Nanobody design against the copper chaperone CopZ

Target, CopZ from Actinomycetes: MSTTNLHVQGLTCNHCVMTVTKAVAAVPGVSAVSIDLVPHGTSTVHVDGDEAQAADVTAAITAAGYSVTD

Starting nanobody (VHH): QVQLQESGGGLVQPGGSLRLSCAASGSISYILGMGWYRQVPGKERELVATIEDDGGTEFADSARGRFTISRGNAKNTVYLQMNNLKPEDTAVYYCWSLVKGTRYRFTWGQGTQVTVSS

Here is the predicted structure of the unmutated complex.
């Protein structure tokens, strides 16, 4: 099982988490998504999937309106 | 920890209706939302419908006006009513849930086949 961890800014509430999670789950190759929420700070999005590309996940989060940091 | 069990799929003629059901079980602390994906083999997953814990709903453009989504009494069950079905609705339909616990976790089930064919 391959896991990618992404640091995401701007997640503040349950609706924000719902939006990001749905966008990430739609990315090809993703088998699981979980989030450690830090409101008004840096949250961690955990993405499992052997064929999920980090670039595709980053693009999905950015398109949903949230920033990904390294 | 959360298990999702879909039912209600099958073969139906164009213009027909089906009602899909999904029950969540296991270690459930709080269901933030539930909904449905669908996927045709070789194509991208499509989010079909969402129902949030506050009762808010969202639908894909392809489903709007034909599908409705609702939750059961215990709010661990979601239903997708599909009316006026078309051949392009043929897909495997996956129930999903987002659960809030120590972490937020997104889970989906094994899928149920819906086939719309004359």
């Amino acid at each position: 099982m391959s896991t990618t961890n992404l640091h995401v800014q701007g997640l503040t509430c349950n609706h924000c988490v719902m939006t990001v999670t749905k966008a990430v789950a739609a990315v090809p190759g993703v088998s699981a998504v979980s989030i450690d929420l830090v409101p008004h700070g840096t949250s961690t999005v955990h993405v499992d999937g052997d064929e999920a590309q980090a670039a595709d996940v980053t693009a999905a989060i950015t398109a949903a309106g949230y920033s990904v940091t390294d | 920890q959360v298990q999702l069990q879909e039912s209600g799929g099958g073969l139906v003629q164009p213009g027909g209706s089906l009602r899909l059901s999904c029950a969540a079980s296991g270690s459930i602390s709080y269901i933030l939302g539930m909904g449905w994906y669908r996927q045709v083999p070789g194509k991208e997953r499509e989010l079909v419908a969402t129902i949030e814990d506050d009762g808010g709903t969202e639908f894909a453009d392809s489903a709007r006006g034909r599908f409705t989504i609702s939750r059961g009494n215990a709010k661990n069950t979601v239903y997708l009513q599909m009316n006026n079905l078309k051949p392009e609705d043929t897909a495997v339909y996956y129930c999903w849930s987002l659960v809030k616990g120590t972490r937020y976790r997104f889970t989906w089930g094994q899928g149920t086949q819906v086939t719309v064919s004359s």

The site covered a helical face of CopZ (N14 to A26), the neighboring strand (S31 to D36), and nearby residues including P28, V30, L37 and H46. Numbering runs sequentially along each chain and follows no antibody scheme. All structures and binding effects here were computed, not measured, and may be mistaken. Each round altered the template, meaning the best design so far, and all replacements were in the nanobody.

1. L32G+L98G+Y104F changed CDR1 and CDR3. L32 had rested on target N14 and M18, and L98 on target V17, M18 and T21. Y104 had hydrogen-bonded to target N14, packed against V17 and L37, and paired backbones with I35. Against CopZ, this form was predicted to perform far worse than the template. No reliable pose emerged, plausibly because two hydrophobic side chains and a hydroxyl vanished together.

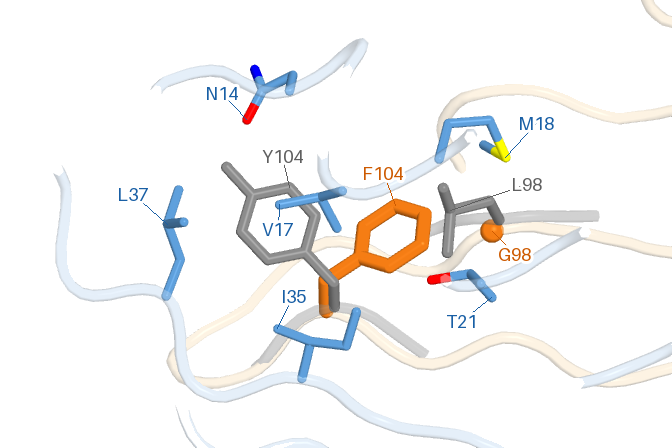
Y104F and L98G by target N14, V17, M18, T21, I35 and L37, with old side chains gray, new ones orange and target residues blue. The close-ups each come from a single predicted structure, whose polar contacts are dashed; only those that persist from model to model count as bonds in the text.

2. T50Q+L98Y+R103L replaced T50 in CDR2, hydrogen-bonded to target K22; L98, on the target helix; and R103 in CDR3, salt-bridged to target D36. With these in place, the binder underperformed the template in the prediction. Q50 kept the bond but lost its packing, Y98 added backbone hydrogen bonds, and L103 gave up the salt bridge. Framework R45 and L47 also lost contacts, perhaps displaced by the bulkier side chains.

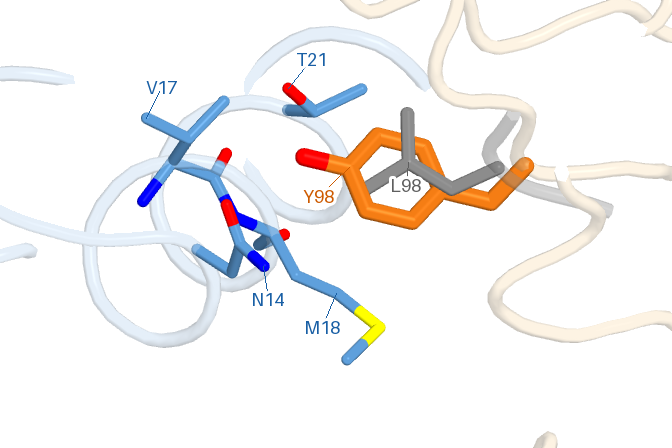
L98Y beside target N14, V17, M18 and T21.

3. G33N+W96I+Y104T altered G33 in CDR1, which grazed target M18; W96 in CDR3, which lay on target M18 and K22; and Y104. Under these replacements, modelled binding was far worse. The complex could not be placed with confidence. Isoleucine and threonine probably covered too little of the surface that two aromatic rings had occupied.

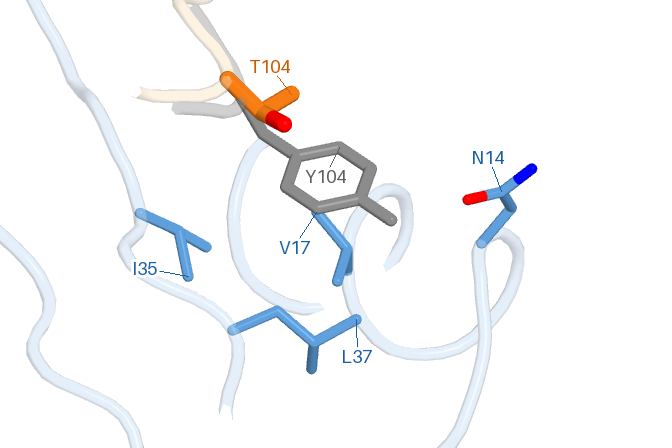
Y104T beside target N14, V17, I35 and L37.

4. L32S+L98F+Y104K returned to the two leucines on target M18 and the tyrosine on target V17 and L37. Afterward, predicted affinity was much lower, again without a dependable pose. Polar serine and charged lysine seemed ill suited to these largely hydrophobic partners, though the three effects could not be separated.

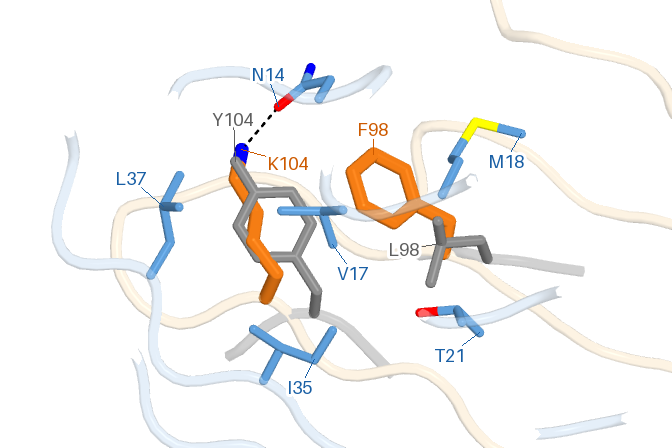
Y104K and L98F beside target N14, V17, M18, T21, I35 and L37.

5. L32V+R105H+F106M changed L32, on target N14 and M18, and two CDR3 residues. R105 had brushed target V33 and S34, while F106 had packed on target T21 and A25 and paired backbones with V33. When these were introduced, predicted binding improved, and this became the template. V32 kept the N14 contact, H105 hydrogen-bonded to target S34, and M106 added packing on target A32 and V33. Framework Y37 gained a bond to the target K22 backbone, while T50 lost its bond to K22. Flexible methionine may have fitted better between helix and strand, but it was not tested alone.

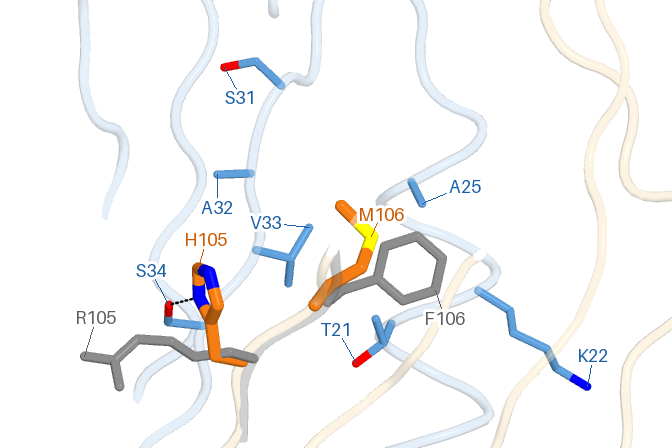
F106M and R105H beside target T21, A25, A32, V33 and S34.

6. Y30A+G33F+M106T replaced CDR1 residues Y30 and G33, lightly touching target N14 and M18 respectively, and M106, which spanned helix and strand. For this combination, the model expected binding to fall. The pose shifted: F33 met target K22, and T106 paired backbones with target S31 instead of V33. A short side chain at 106 and new bulk at 33 may together have pushed CDR3 out of register.

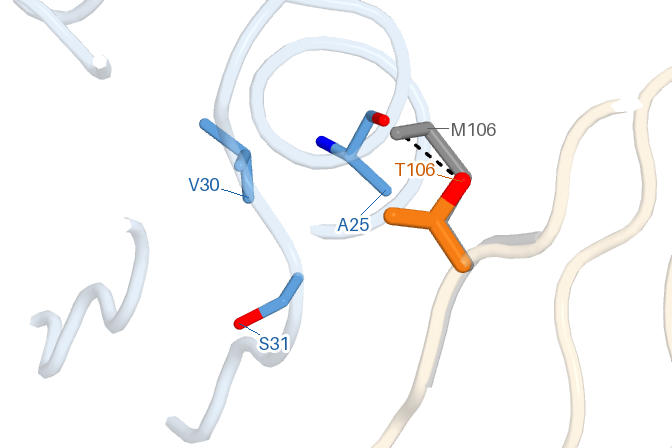
M106T beside target A25, V30 and S31, with the old binder laid onto the new pose.

7. S29D+G56S+T102G changed one residue in each CDR, none in steady contact with CopZ. Against the target, this form was predicted to perform better, and it became the template. The new residues made no steady contacts either, but T50 regained its bond to target K22 and W96 reached target A25. An effect on loop shape was possible, though the contacts did not establish a cause.

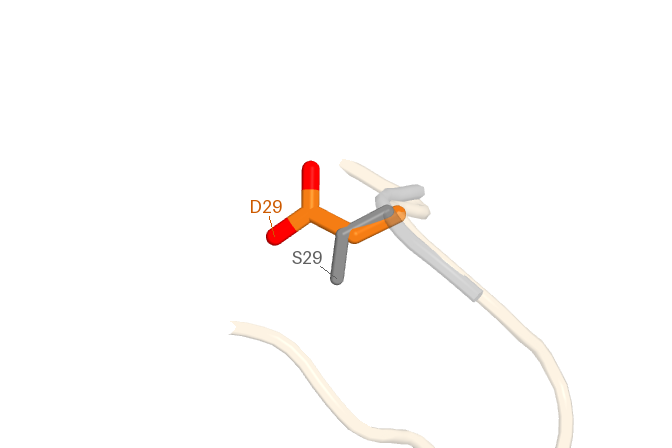
S29D, with no target residue close enough to be drawn.

8. R103L removed an arginine that packed on target S34 and D36, salt-bridged D36 and hydrogen-bonded to target H46. With it in place, the binder roughly matched the template in the prediction, and R103 was retained. L103 packed on target I35 and D36, so hydrophobic contact may have offset the lost polar bonds. This also suggested that R103L alone did not explain round 2.

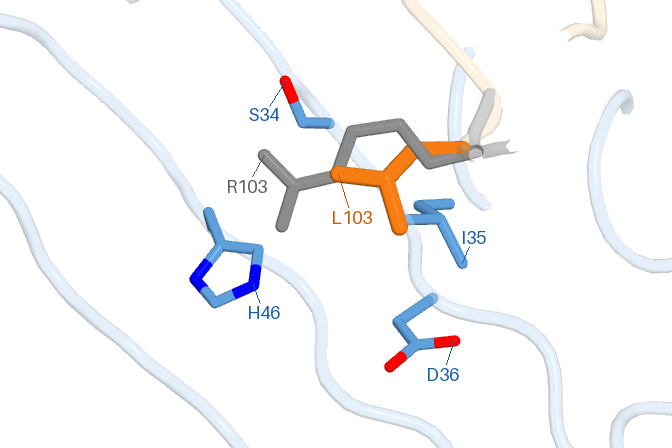
R103L beside target S34, I35, D36 and H46.

9. V32Y+Y104H+H105R replaced V32 and Y104, both touching target N14, and H105, bonded to target S34. Under these replacements, computed binding was far worse. Y32 still touched N14 and H104 kept its backbone pairing, but the hydrogen bonds to N14 and S34 disappeared. W96 and L98 also lost contact with target T21, suggesting a looser seat on the helix.

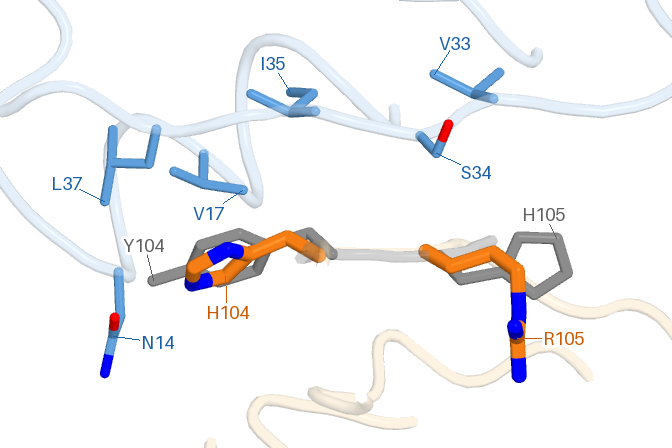
Y104H and H105R beside target N14, V17, V33, S34, I35 and L37.

10. G101H added a side chain at a CDR3 position with no steady target contact. After this replacement, predicted affinity was higher, and the design became the template. H101 made no lasting contact itself; R103 gained packing on target H46, while H105 lost its bond to target S34. Replacing glycine may have restrained the loop, but the contacts alone did not explain the gain.

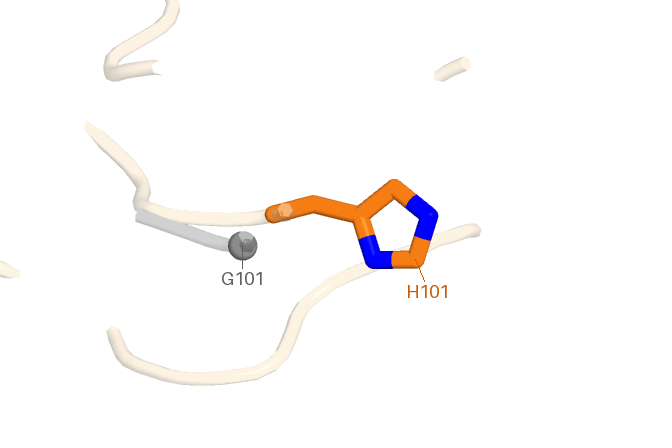
G101H, with no target residue near enough to be shown.

11. E58R+W96F+R103K changed E58 in CDR2, salt-bridged to target K22; W96, on target M18, T21 and K22; and R103, bonded to target D36 and H46. When these were introduced, modelled binding declined sharply. R58 touched target H15 instead, F96 held only M18, and K103 merely packed on D36. Reversing the charge beside K22 and shrinking the ring over the helix were both likely costs.

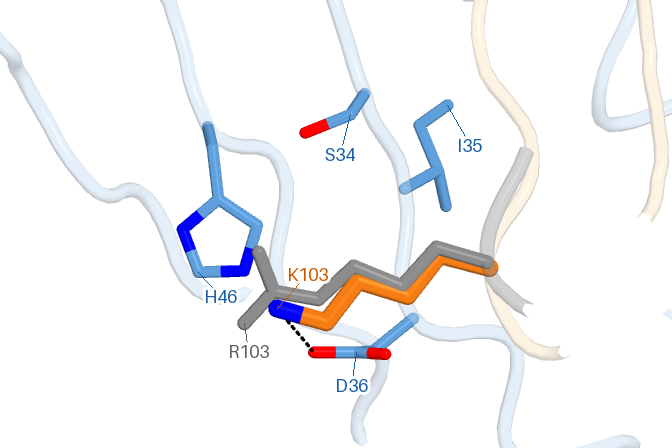
R103K beside target S34, I35, D36 and H46.

12. K100L+G102S+M106F replaced two CDR3 residues without steady target contacts, along with M106, on target T21, A32 and V33. For this set, the model expected binding to fall. L100 and S102 stayed clear of CopZ, and F106 traded A32 for target A25. Framework Y37 and W108 lost hydrogen bonds to the target backbone. The rigid ring may have reseated the binder, although losing glycine at 102 could also have mattered.

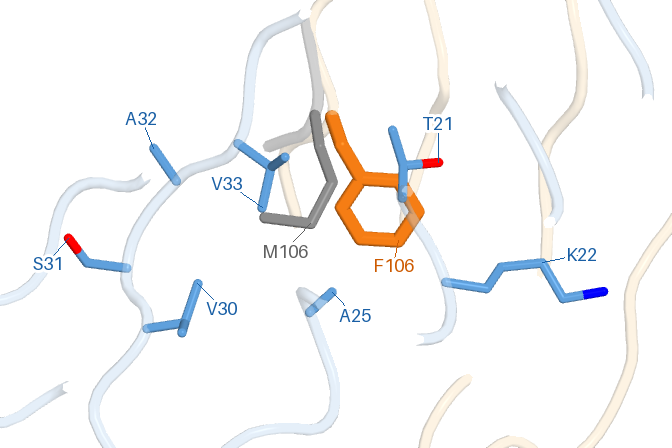
M106F beside target T21, A25, A32 and V33.

13. Y30W+R103Y+Y104P altered Y30, at the fringe of target N14; R103, on target D36 and H46; and Y104, paired with the target I35 backbone. Against CopZ, this form was predicted to perform far worse, and no trustworthy pose was found. Proline has no backbone NH and bends the chain, so it probably disrupted the strand pairing.

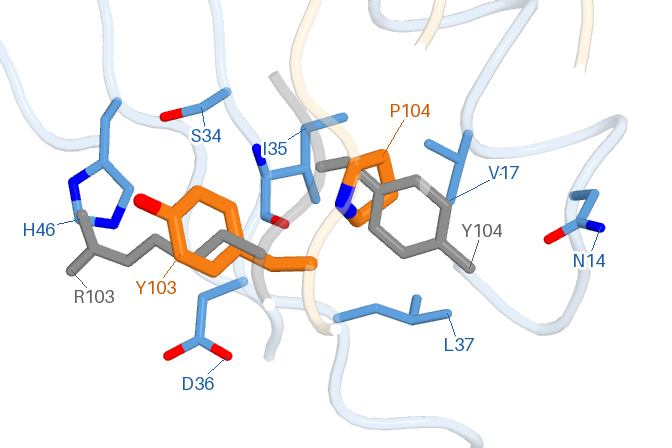
Y104P and R103Y beside target N14, V17, I35, D36, L37 and H46.

14. V32H+R103H+M106F changed V32, now on both target N14 and M18; R103, salt-bridged to target D36; and M106, against the target strand. With these in place, the binder fell far short of the template in the prediction. H32 and H103 hydrogen-bonded to N14 and D36 respectively, but the M18 contact and the salt bridge went. F106 lost packing on target A32 and V33. The new polar bonds apparently did not repay those losses.

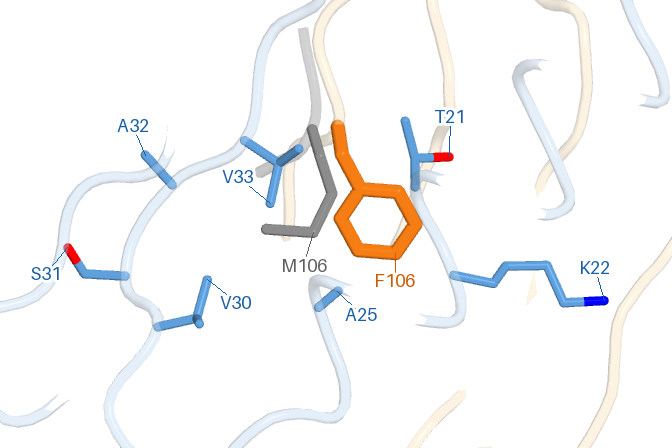
M106F beside target T21, K22, A25, A32 and V33.

15. T50D+E58R+Y104F replaced T50 and E58, both bonded to target K22, and Y104, bonded to target N14. Under these replacements, predicted binding was far worse. D50 formed its own salt bridge with K22, while R58 made only glancing contact. F104 kept its packing on target V17 and L37 but lost N14. The missing hydroxyl and the positive charge near K22 probably outweighed the new bridge.

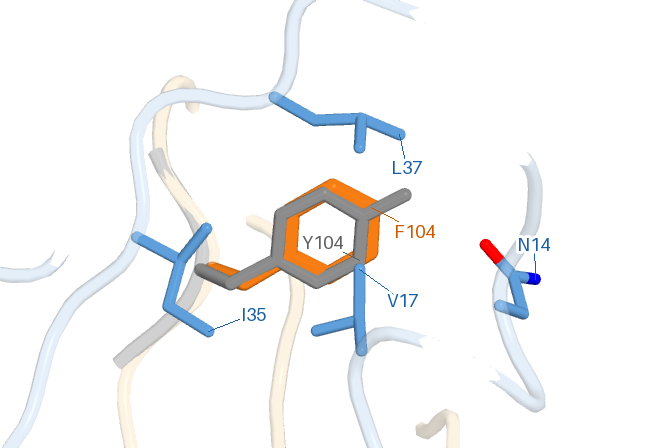
Y104F beside target N14, V17, I35 and L37.

16. V32P replaced the valine packed on target N14 and M18. After this replacement, computed affinity was much lower. P32 touched only N14, framework Y37 lost its contacts with target K22 and A25, and Y104 lost its packing on N14. Such scattered losses suggested that proline distorted CDR1 and shifted the binder's seating.

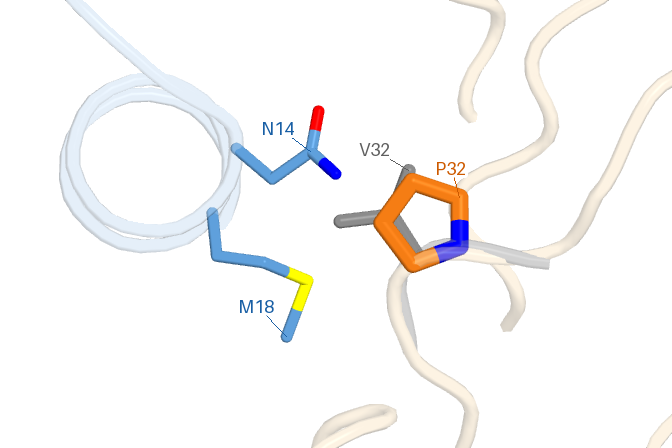
V32P beside target N14 and M18.

17. Y104W enlarged the ring that lay on target V17 and L37 and hydrogen-bonded to target N14. When it was introduced, predicted binding declined. W104 preserved the hydrophobic contacts and the backbone pairing but lost N14, which bonded to binder D53 instead. As with phenylalanine and histidine, the ring apparently could not stand in for tyrosine's hydroxyl.

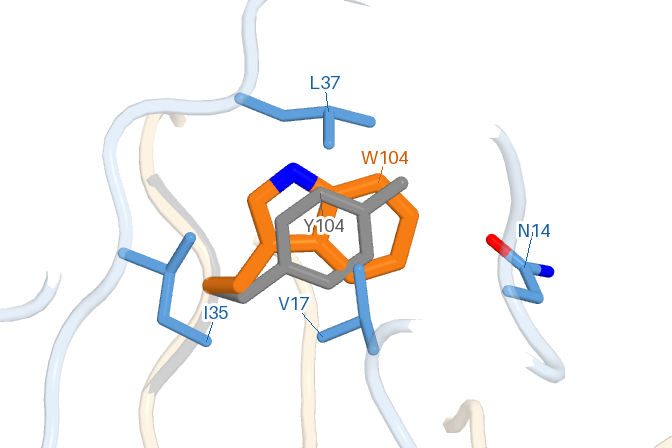
Y104W beside target N14, V17, I35 and L37.

The best design came from round 10 and carried S29D+L32V+G56S+G101H+T102G+R105H+F106M. It was predicted to bind far better than the starting nanobody, with a confidently modelled interface.

Final sequence: QVQLQESGGGLVQPGGSLRLSCAASGSIDYIVGMGWYRQVPGKERELVATIEDDGSTEFADSARGRFTISRGNAKNTVYLQMNNLKPEDTAVYYCWSLVKHGRYHMTWGQGTQVTVSS

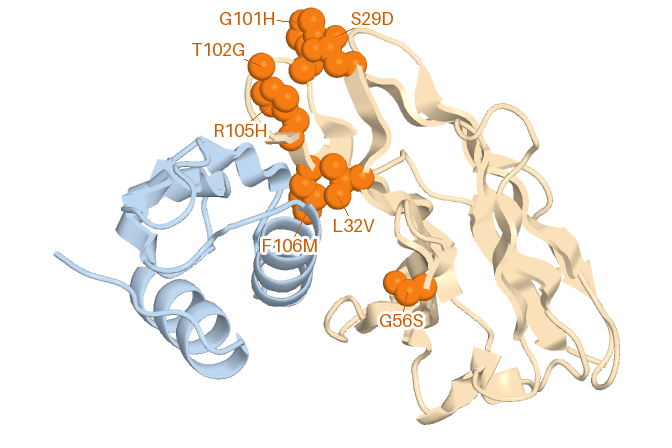
The whole final complex, with the target pale blue, the binder pale orange and side chains that differ from the start as orange spheres.

Overall, the predictions favored a CDR3 that paired backbones with the CopZ strand, through binder 104 and 106 to target I35 and V33. Tyrosine suited 104, covering target V17 and L37 while bonding to N14; every design that replaced it fared worse. The target helix around M18 and T21 favored hydrophobic cover from binder V32, W96 and L98. Methionine appeared to suit 106, although it was only compared in combinations. Target K22 was matched by acidic E58 and hydrogen-bonding T50, and framework Y37, E44 and W108 extended the interface around target A25, P28 and S31.

Position 103 tolerated leucine as well as arginine, and loop replacements without direct contacts, notably G101H, could raise predicted affinity. The predictions argued against proline at 32 and tryptophan at 104. Less directly, they also disfavored proline at 104, a positive charge at 58, and smaller side chains at 96 and 98.